# Mutating a minibinder against thiamine-phosphate synthase

The target is a bacterial thiamine-phosphate synthase.

Target sequence: MEINYELYLITDRRFLKGRQLKKVVEDAILGGVTIVQVREKDVSTREFYNVAKEVKEVTDYYKVPIIINDRLDIAQAIDASGVHLGQKDMHLNIAREILGKDKIIGISVGNVKEALQAQNNGADYLGIGTIFPTGSKKDVDAIIGIDGLSKIKDSISIPSVAIGGINKTNFKDVLKTGIEGISVISAILDEDDIKLAANNLLINK

Starting binder sequence: SEMSAKLNAFIKEFEKKNNIEFSPETAEQLKAKFKKFPPEEFEELSDEDEQFELFSMFAQSFLAKRKR

Here is the predicted structure of the unmutated complex.
């Protein structure tokens, strides 16, 4: 299975502003999004399932992979393409045992040791972050910058995407590291014209 | 240096366990890269087996990127 990680959208319904989620995701895909993660916090399992199923209708239509954040059970229930896990979520080897060899498992990493361990344990891709400061988080996150990104990227051989604070003013510097893609939330979702916002995060090659 | 001597020993052990032989040029490139971007906590590990395990993951990744 070959996955295009170039422009990786993570959903966040706090940015909907009265728009329909399906339409926002569709416009993002039409603008150049290549893979979509559904991320829900503080919702019931049933609500998460309903949201993920709604998004999957769009991603299936356009043949774009859908990744579920954290919740293996939701990913199974909708037959998602895979899951994305953080360092405090289910262990990678257990998630692989549950999901099988054909599902995509991505792991969040912030340093070389974590990246090597995730690769060694069979991650399909890494989410490397946090690259730049982000206004939506108050947690103490290590900001690794472009130099940290390059350090981690150079230490591993599997696909990876950069995440954290990436937007239209800095994404080109991120891509110069040779990273396979960028992952964004507000850089697309907080814009009025979703399709244009996604398109503006592409480099014409 | 003391680090270089340790890495030389780790390279020899890695070669033995994986039944391979690095060219001198490849061995120098691996050491240079490891010194530039060492995994976090490597020097703080007191157990050389743990150090070697971390080095081995780095070396396997290095080889995979070279597609040999």

Every structure here is predicted, and every binding outcome is computed from those structures rather than measured.

## Contacts from the binder's helices 2 and 3

The variant E40I+E41H+K65S is predicted to weaken binding relative to the starting design, which serves as the reference. In that design, binder Glu40 in helix 2 rests against target Asn111, and its neighbour Glu41 forms a salt bridge with target Lys113. In helix 3, binder Lys65 hydrogen-bonds to the backbone of target Ile156 and lies against Ser157.

The variant cannot be placed reliably on the target, so its contacts are unknown. Histidine is a poor substitute for a negative charge, and serine lacks the reach of lysine, but any of the three mutations could be responsible. None is kept.

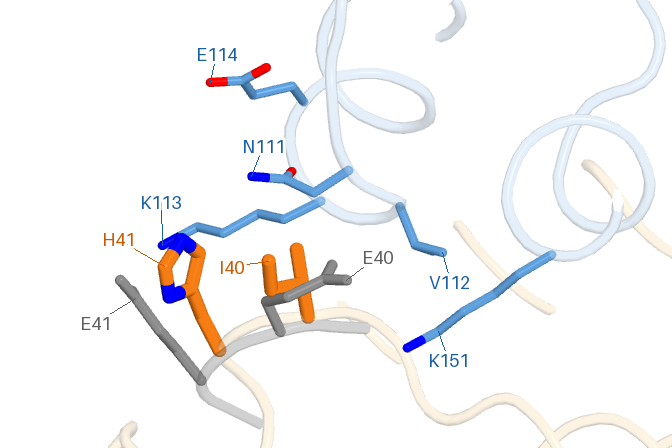
E40I and E41H, overlaid on the reference pose near target Asn111, Val112 and Lys113, with old side chains in gray, new ones in orange and target residues in blue. Throughout, dashed lines are the polar contacts of just the one model drawn; the description keeps to bonds found in a majority of the models.

With S61I, the modelled interaction gets weaker. Binder Ser61, in helix 3, hydrogen-bonds to target Gln119 and to the backbone of target Ser155. Isoleucine replaces the small hydroxyl-bearing side chain with a branched hydrocarbon, and no dependable binding pose emerges. It probably crowds the site while leaving the target's polar groups without a partner. Serine stays.

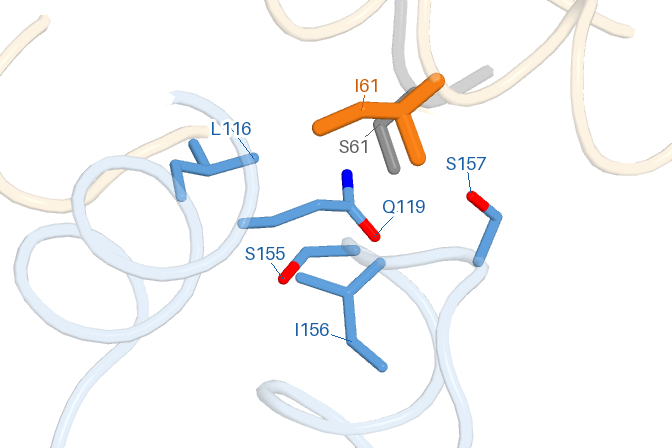
S61I with target Leu116, Gln119, Ser155, Ile156 and Ser157.

F37N+E40D+Q60A leaves predicted binding about the same. In binder helix 2, Asn37 lies against target Lys151 as the phenylalanine does, and Asp40 preserves both the charge of glutamate and its contact with target Asn111. Position 60, in helix 3, has no consistent target contact as either glutamine or alanine. The contact with Lys151 appears not to need an aromatic ring, although opposing effects could cancel within the combination. The reference is unchanged.

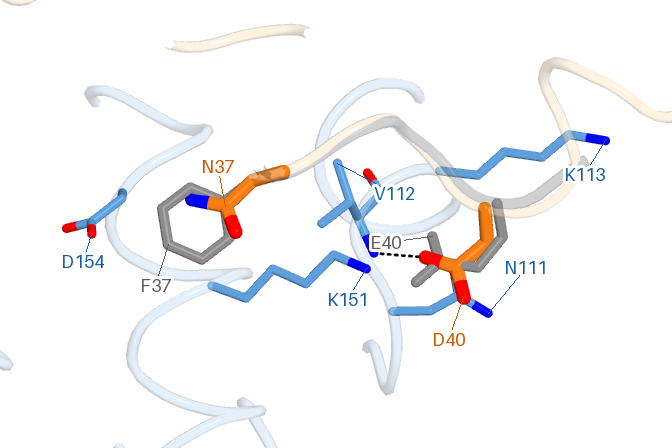
E40D and F37N with target Asn111, Val112, Lys113, Lys151 and Asp154.

K12A makes no appreciable difference to the modelled interaction. Position 12 belongs to binder helix 1, where neither lysine nor alanine steadily touches the target. Elsewhere, binder Phe37 picks up target Val112 and binder Phe58 picks up target Ser155, while binder Lys65 loses its hydrogen bond to the target's Ile156 backbone. Contacts can evidently shift between models without changing the outcome. The mutation is set aside.

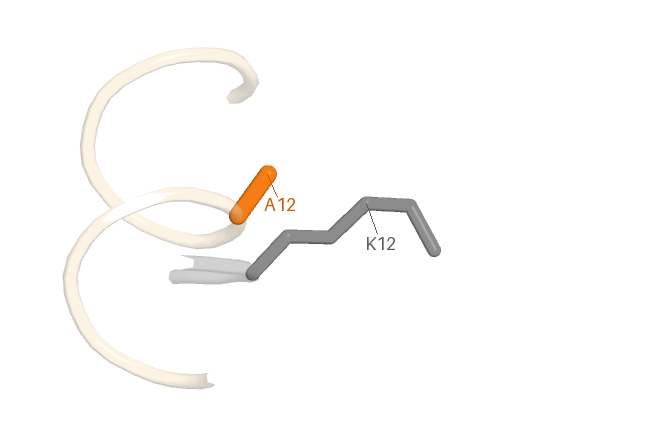
K12A, with no target residue near enough to be drawn.

F37N+A64V+R66L is predicted to strengthen binding greatly. Binder Asn37 maintains the contact with target Lys151. In helix 3, Ala64 only grazes target Ser157, whereas the larger Val64 sits against it, and position 66 has no steady target contact as arginine or leucine. Along the same helix, Phe58 gains target Ser155 and Ser61 gains target Ile156, while Met57 loses target Gln117 and Lys65 stops leaning on target Ser157.

Valine may fill a gap beside Ser157, and leucine could influence the binder's own helix. F37N has already appeared in a neutral combination, which hints that the helix 3 mutations matter, but no variant separates the three. All are carried forward in the new reference.

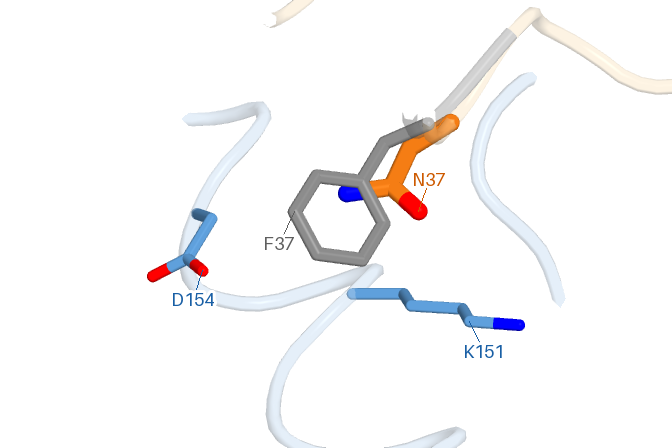
F37N with target Lys151 and Asp154.

## The face of helix 3 and nearby positions

On this reference, S61I is predicted to destabilize the complex severely. Binder Ser61 now touches target Ile156 in addition to hydrogen-bonding with Gln119 and the Ser155 backbone. With isoleucine, the binder again has no reliable placement. The same direction of change in two backgrounds supports the inference that this polar site suits a small hydrogen-bonding side chain, and Ser61 is retained.

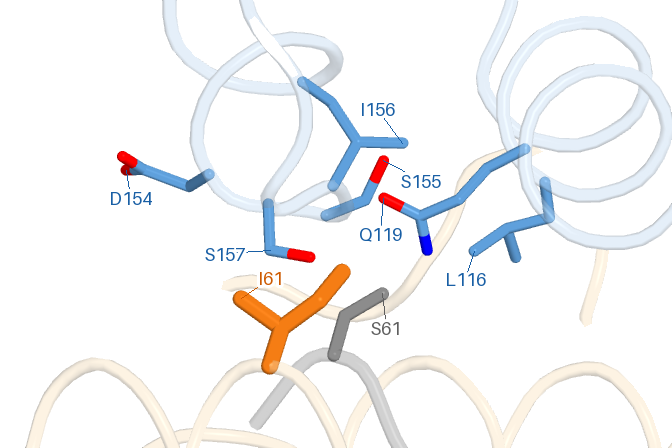
S61I beside target Leu116, Gln119 and the stretch from Asp154 to Ser157.

The modelled interaction gets much weaker with N37D+P38I+K65T. In binder helix 2, Asp37 still meets target Lys151, and Ile38 lies against target Val112 and Lys113, where proline only brushes Val112. In helix 3, Lys65 hydrogen-bonds to the backbone of target Asp154 and Ile156, but the shorter Thr65 hardly reaches either.

Binder Pro39 also loses target Val112, Lys113 and Leu116, while binder Glu41, Met57 and Phe58 gain packing against target Lys113, Gln117 and Val112, respectively. The missing lysine hydrogen bonds are a plausible cause, though the mutations are not tested separately. The variant is discarded.

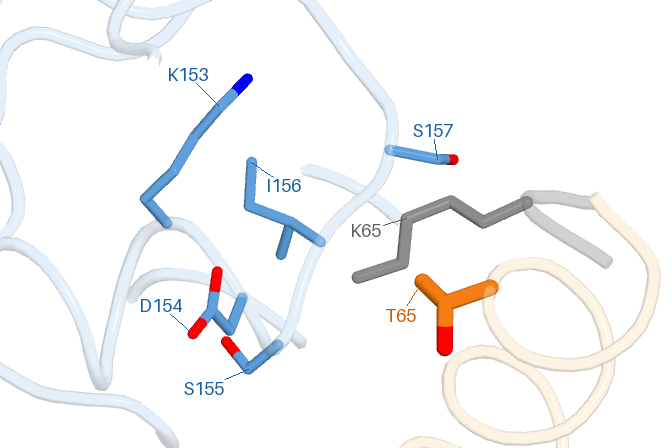
K65T with the target segment from Lys153 to Ser157.

M57T is predicted to weaken binding sharply. Binder Met57, in helix 3, lies across Leu116 and Asn120 on a target helix, while the threonine variant yields no trustworthy pose. Methionine is long and flexible enough to mould itself to that surface. Threonine is shorter, more polar and less favourable in a helix, so it may sacrifice both reach and local structure. The reference keeps Met57.

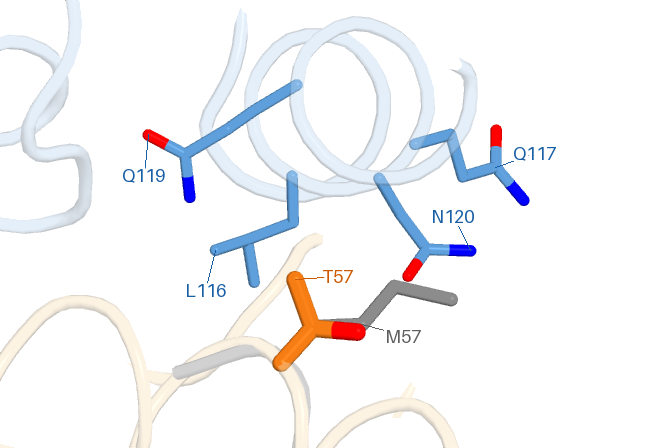
M57T, overlaid on the reference pose, with target Leu116, Gln117, Gln119 and Asn120.

K65H makes the modelled interaction far weaker. The binder's Lys65 can offer its terminal amino group to the backbone carbonyls of target Asp154 and Ile156. With histidine, the position of the binder on the target becomes uncertain. Because this mutation stands alone, it shows that position 65 matters in its own right. Serine, threonine and histidine all appear there in variants with weaker predicted binding, consistent with a need for lysine's length, its charge or both. Lysine remains.

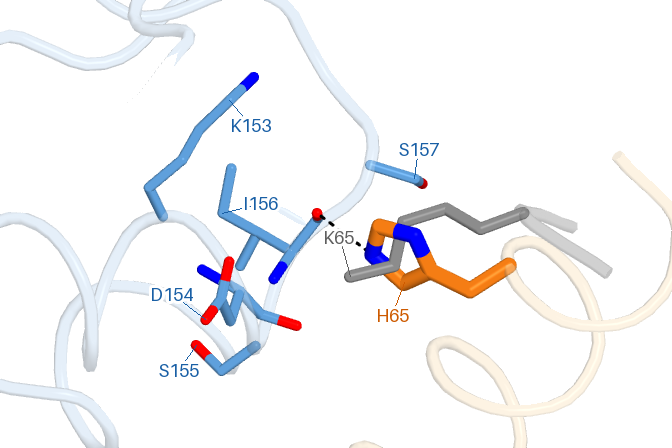
K65H near target Lys153, Asp154, Ser155, Ile156 and Ser157.

F58I is predicted to destabilize the complex greatly. The ring of binder Phe58, in helix 3, touches both Leu116 and Ser155, bridging two helical segments of the target. The isoleucine variant gives no pose firm enough to read contacts from. Since isoleucine is also hydrophobic, the size and flat shape of the ring are probably what count. The mutation is dropped.

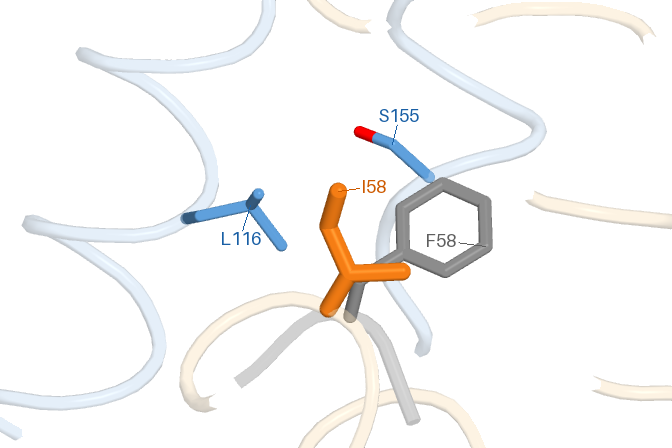
F58I with target Leu116 and Ser155.

## Helix 2 beside the target's Val112

With P38A, the modelled interaction gets much stronger. Binder Pro38 makes only glancing contact with target Val112, whereas Ala38 settles against it. Binder Glu41 gains a hydrogen bond to the Val112 backbone and packs against target Val112 and Lys113. Meanwhile, binder Pro39 gives up its contacts with target Val112, Lys113 and Leu116.

Proline restricts the backbone and lacks the amide hydrogen used in helical hydrogen bonds, so alanine may let helix 2 present Glu41 more favourably. The earlier variant containing P38I also removes this proline and loses the same Pro39 contacts. Its very different outcome may reflect the bulk of isoleucine or the accompanying mutations. P38A joins the reference.

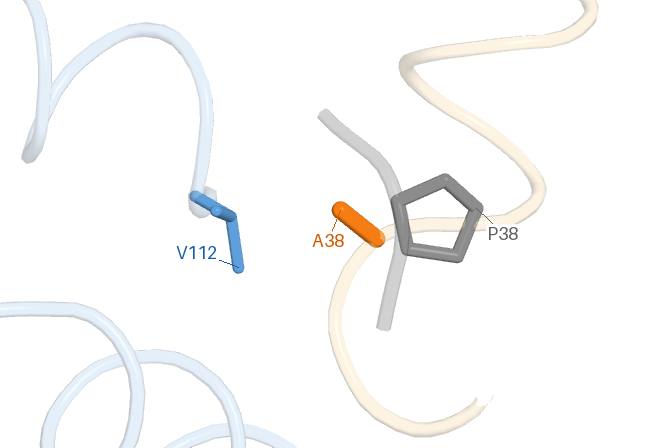
P38A with target Val112.

P39G is predicted to strengthen binding. At this stage, binder position 39 in helix 2 has no steady target contact as proline or glycine, so the effect is presumably indirect. Binder Glu41 gains contact with target Asn111 and exchanges its packing against Lys113 for a hydrogen bond to that residue's backbone. Binder Met57 loses target Asn120.

Target Val112 and Lys113 lie at the start of a helix, where exposed backbone amides are natural partners for a carboxylate. A more flexible binder backbone may help Glu41 reach them. This variant becomes the reference.

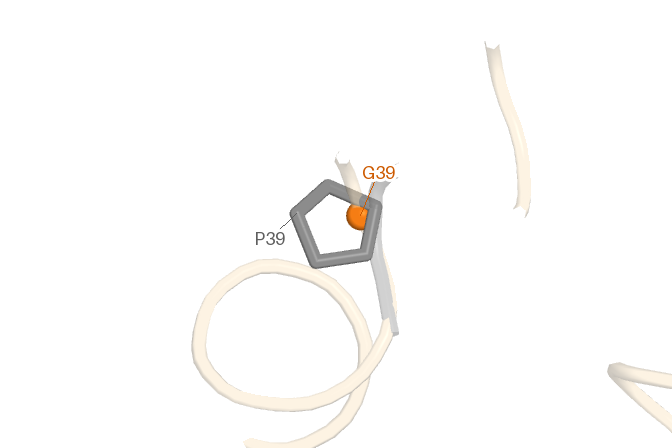
P39G, with no target residue close enough to appear.

## The patch around the target's Leu116

S61Y is predicted to weaken binding by a wide margin. Binder Tyr61 still hydrogen-bonds to target Gln119, and it packs against target Leu116, Gln119 and Ile156. It lacks serine's hydrogen bond to the target's Ser155 backbone, although binder Asn37 gains a hydrogen bond to Ser155.

Extra contacts therefore do not guarantee a better prediction. Tyrosine and isoleucine are both larger than serine, and a reasonable inference is that neither lets helix 3 sit as comfortably against the target. Ser61 stays in the reference.

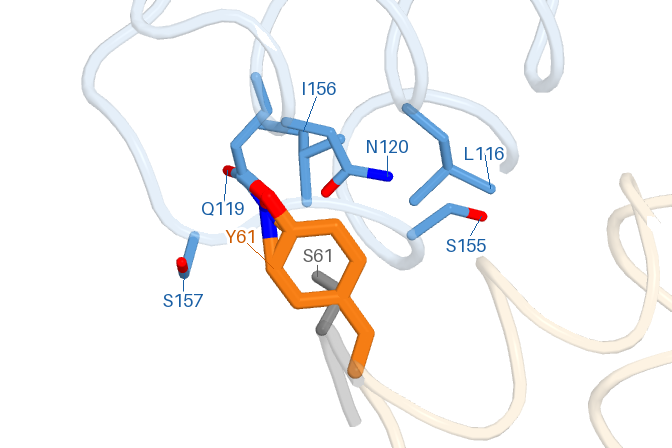
S61Y among target Leu116, Gln119, Asn120, Ser155 and Ile156.

The modelled interaction becomes far weaker with F58V. Binder Val58 still touches target Leu116 but no longer spans the distance to Ser155. Nearby, binder Ser61 loses its hydrogen bond to target Gln119, and binder Met57 gains contact with target Lys113. Together with F58I, this suggests that smaller, branched side chains cannot replace the bridging ring, which may also help position its neighbours. Phenylalanine is kept.

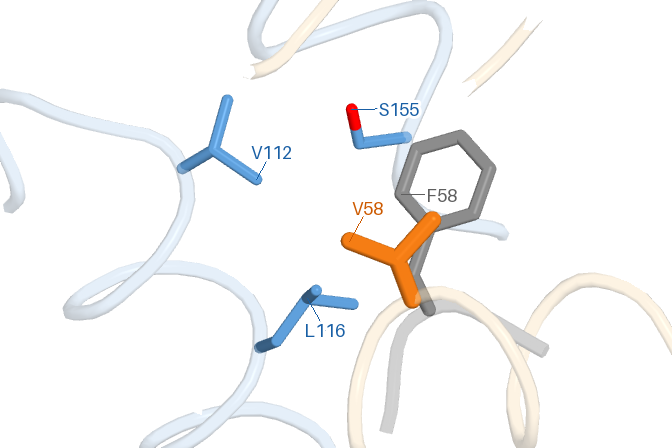
F58V with target Val112, Leu116 and Ser155.

## The rim of the interface

K36R+L54F+Q60R is predicted to leave the stability of the complex essentially unchanged. Binder position 36, in helix 2, only skims target Lys151 with either side chain. In helix 3, Leu54 touches target Lys113, while the larger Phe54 also reaches Val112 and Leu116. Binder Arg60 turns glutamine's faint contact with target Asn120 into a hydrogen bond, and binder Met57 regains Asn120. The contacts do not explain why these additions bring no predicted benefit. The variant is not adopted.

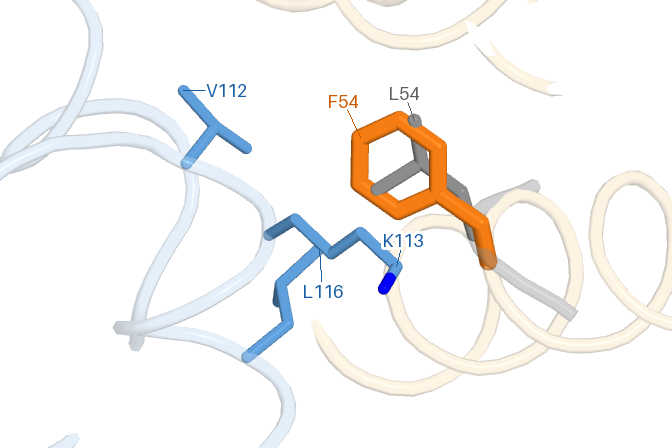
L54F with target Val112, Lys113 and Leu116.

With K36R+L45I+D49G, the modelled interaction holds about steady. Binder Arg36 grazes target Asp154 as well as Lys151. In a binder loop, Leu45 has a marginal contact with target Lys113 that Ile45 does not sustain, and position 49 in helix 3 has no consistent target contact before or after. These positions are probably too peripheral for such mutations to matter much, and the reference stands.

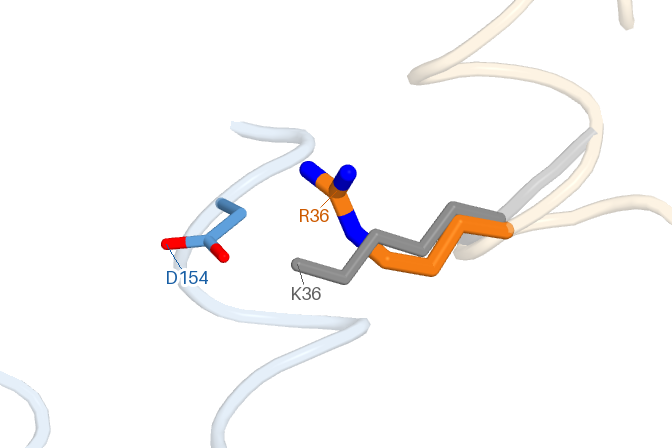
K36R with target Asp154.

## The interface as a whole

The best design carries F37N+P38A+P39G+A64V+R66L. It is predicted to bind far more strongly than the starting design, and its interface is modelled with confidence.

Final binder sequence: SEMSAKLNAFIKEFEKKNNIEFSPETAEQLKAKFKKNAGEEFEELSDEDEQFELFSMFAQSFLVKLKR

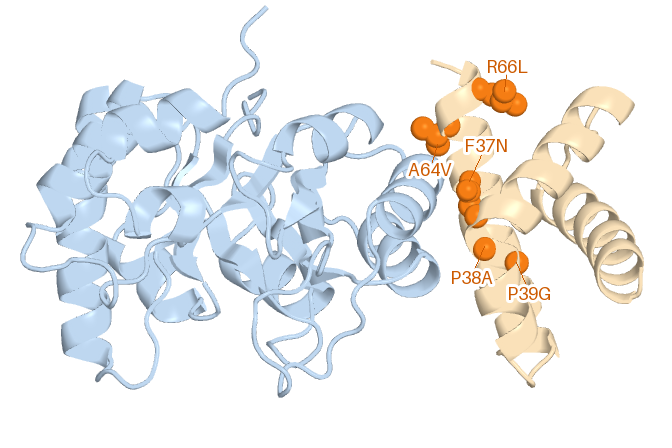
The whole final complex, with the target in pale blue, the binder in pale orange and the side chains that differ from the start as orange spheres.

The predictions favor a binder whose helix 3 links the target's Leu116 region to its Asp154 to Ser157 segment. That calls for a long, flexible Met57 against target Leu116 and Gln117, and an aromatic Phe58 between target Leu116 and Ser155. It also calls for a small, polar Ser61 that hydrogen-bonds to target Gln119 and the Ser155 backbone, and a long, positive Lys65 that reaches the target backbone at Asp154. Binder Leu54 on target Lys113 and binder Arg68 on target Ser157 flank this core. The binder's Asn37, Val64 and Leu66 are favored as a set, with their individual contributions unresolved.

In helix 2, the predictions favor small residues in place of the prolines, alanine at 38 and glycine at 39, with binder Glu41 hydrogen-bonding to the backbone of target Val112 and Lys113. They argue against bulk at binder position 61, smaller branched side chains at 57 and 58, and shorter replacements for Lys65, and they show no clear reward for the extra rim contacts tried here.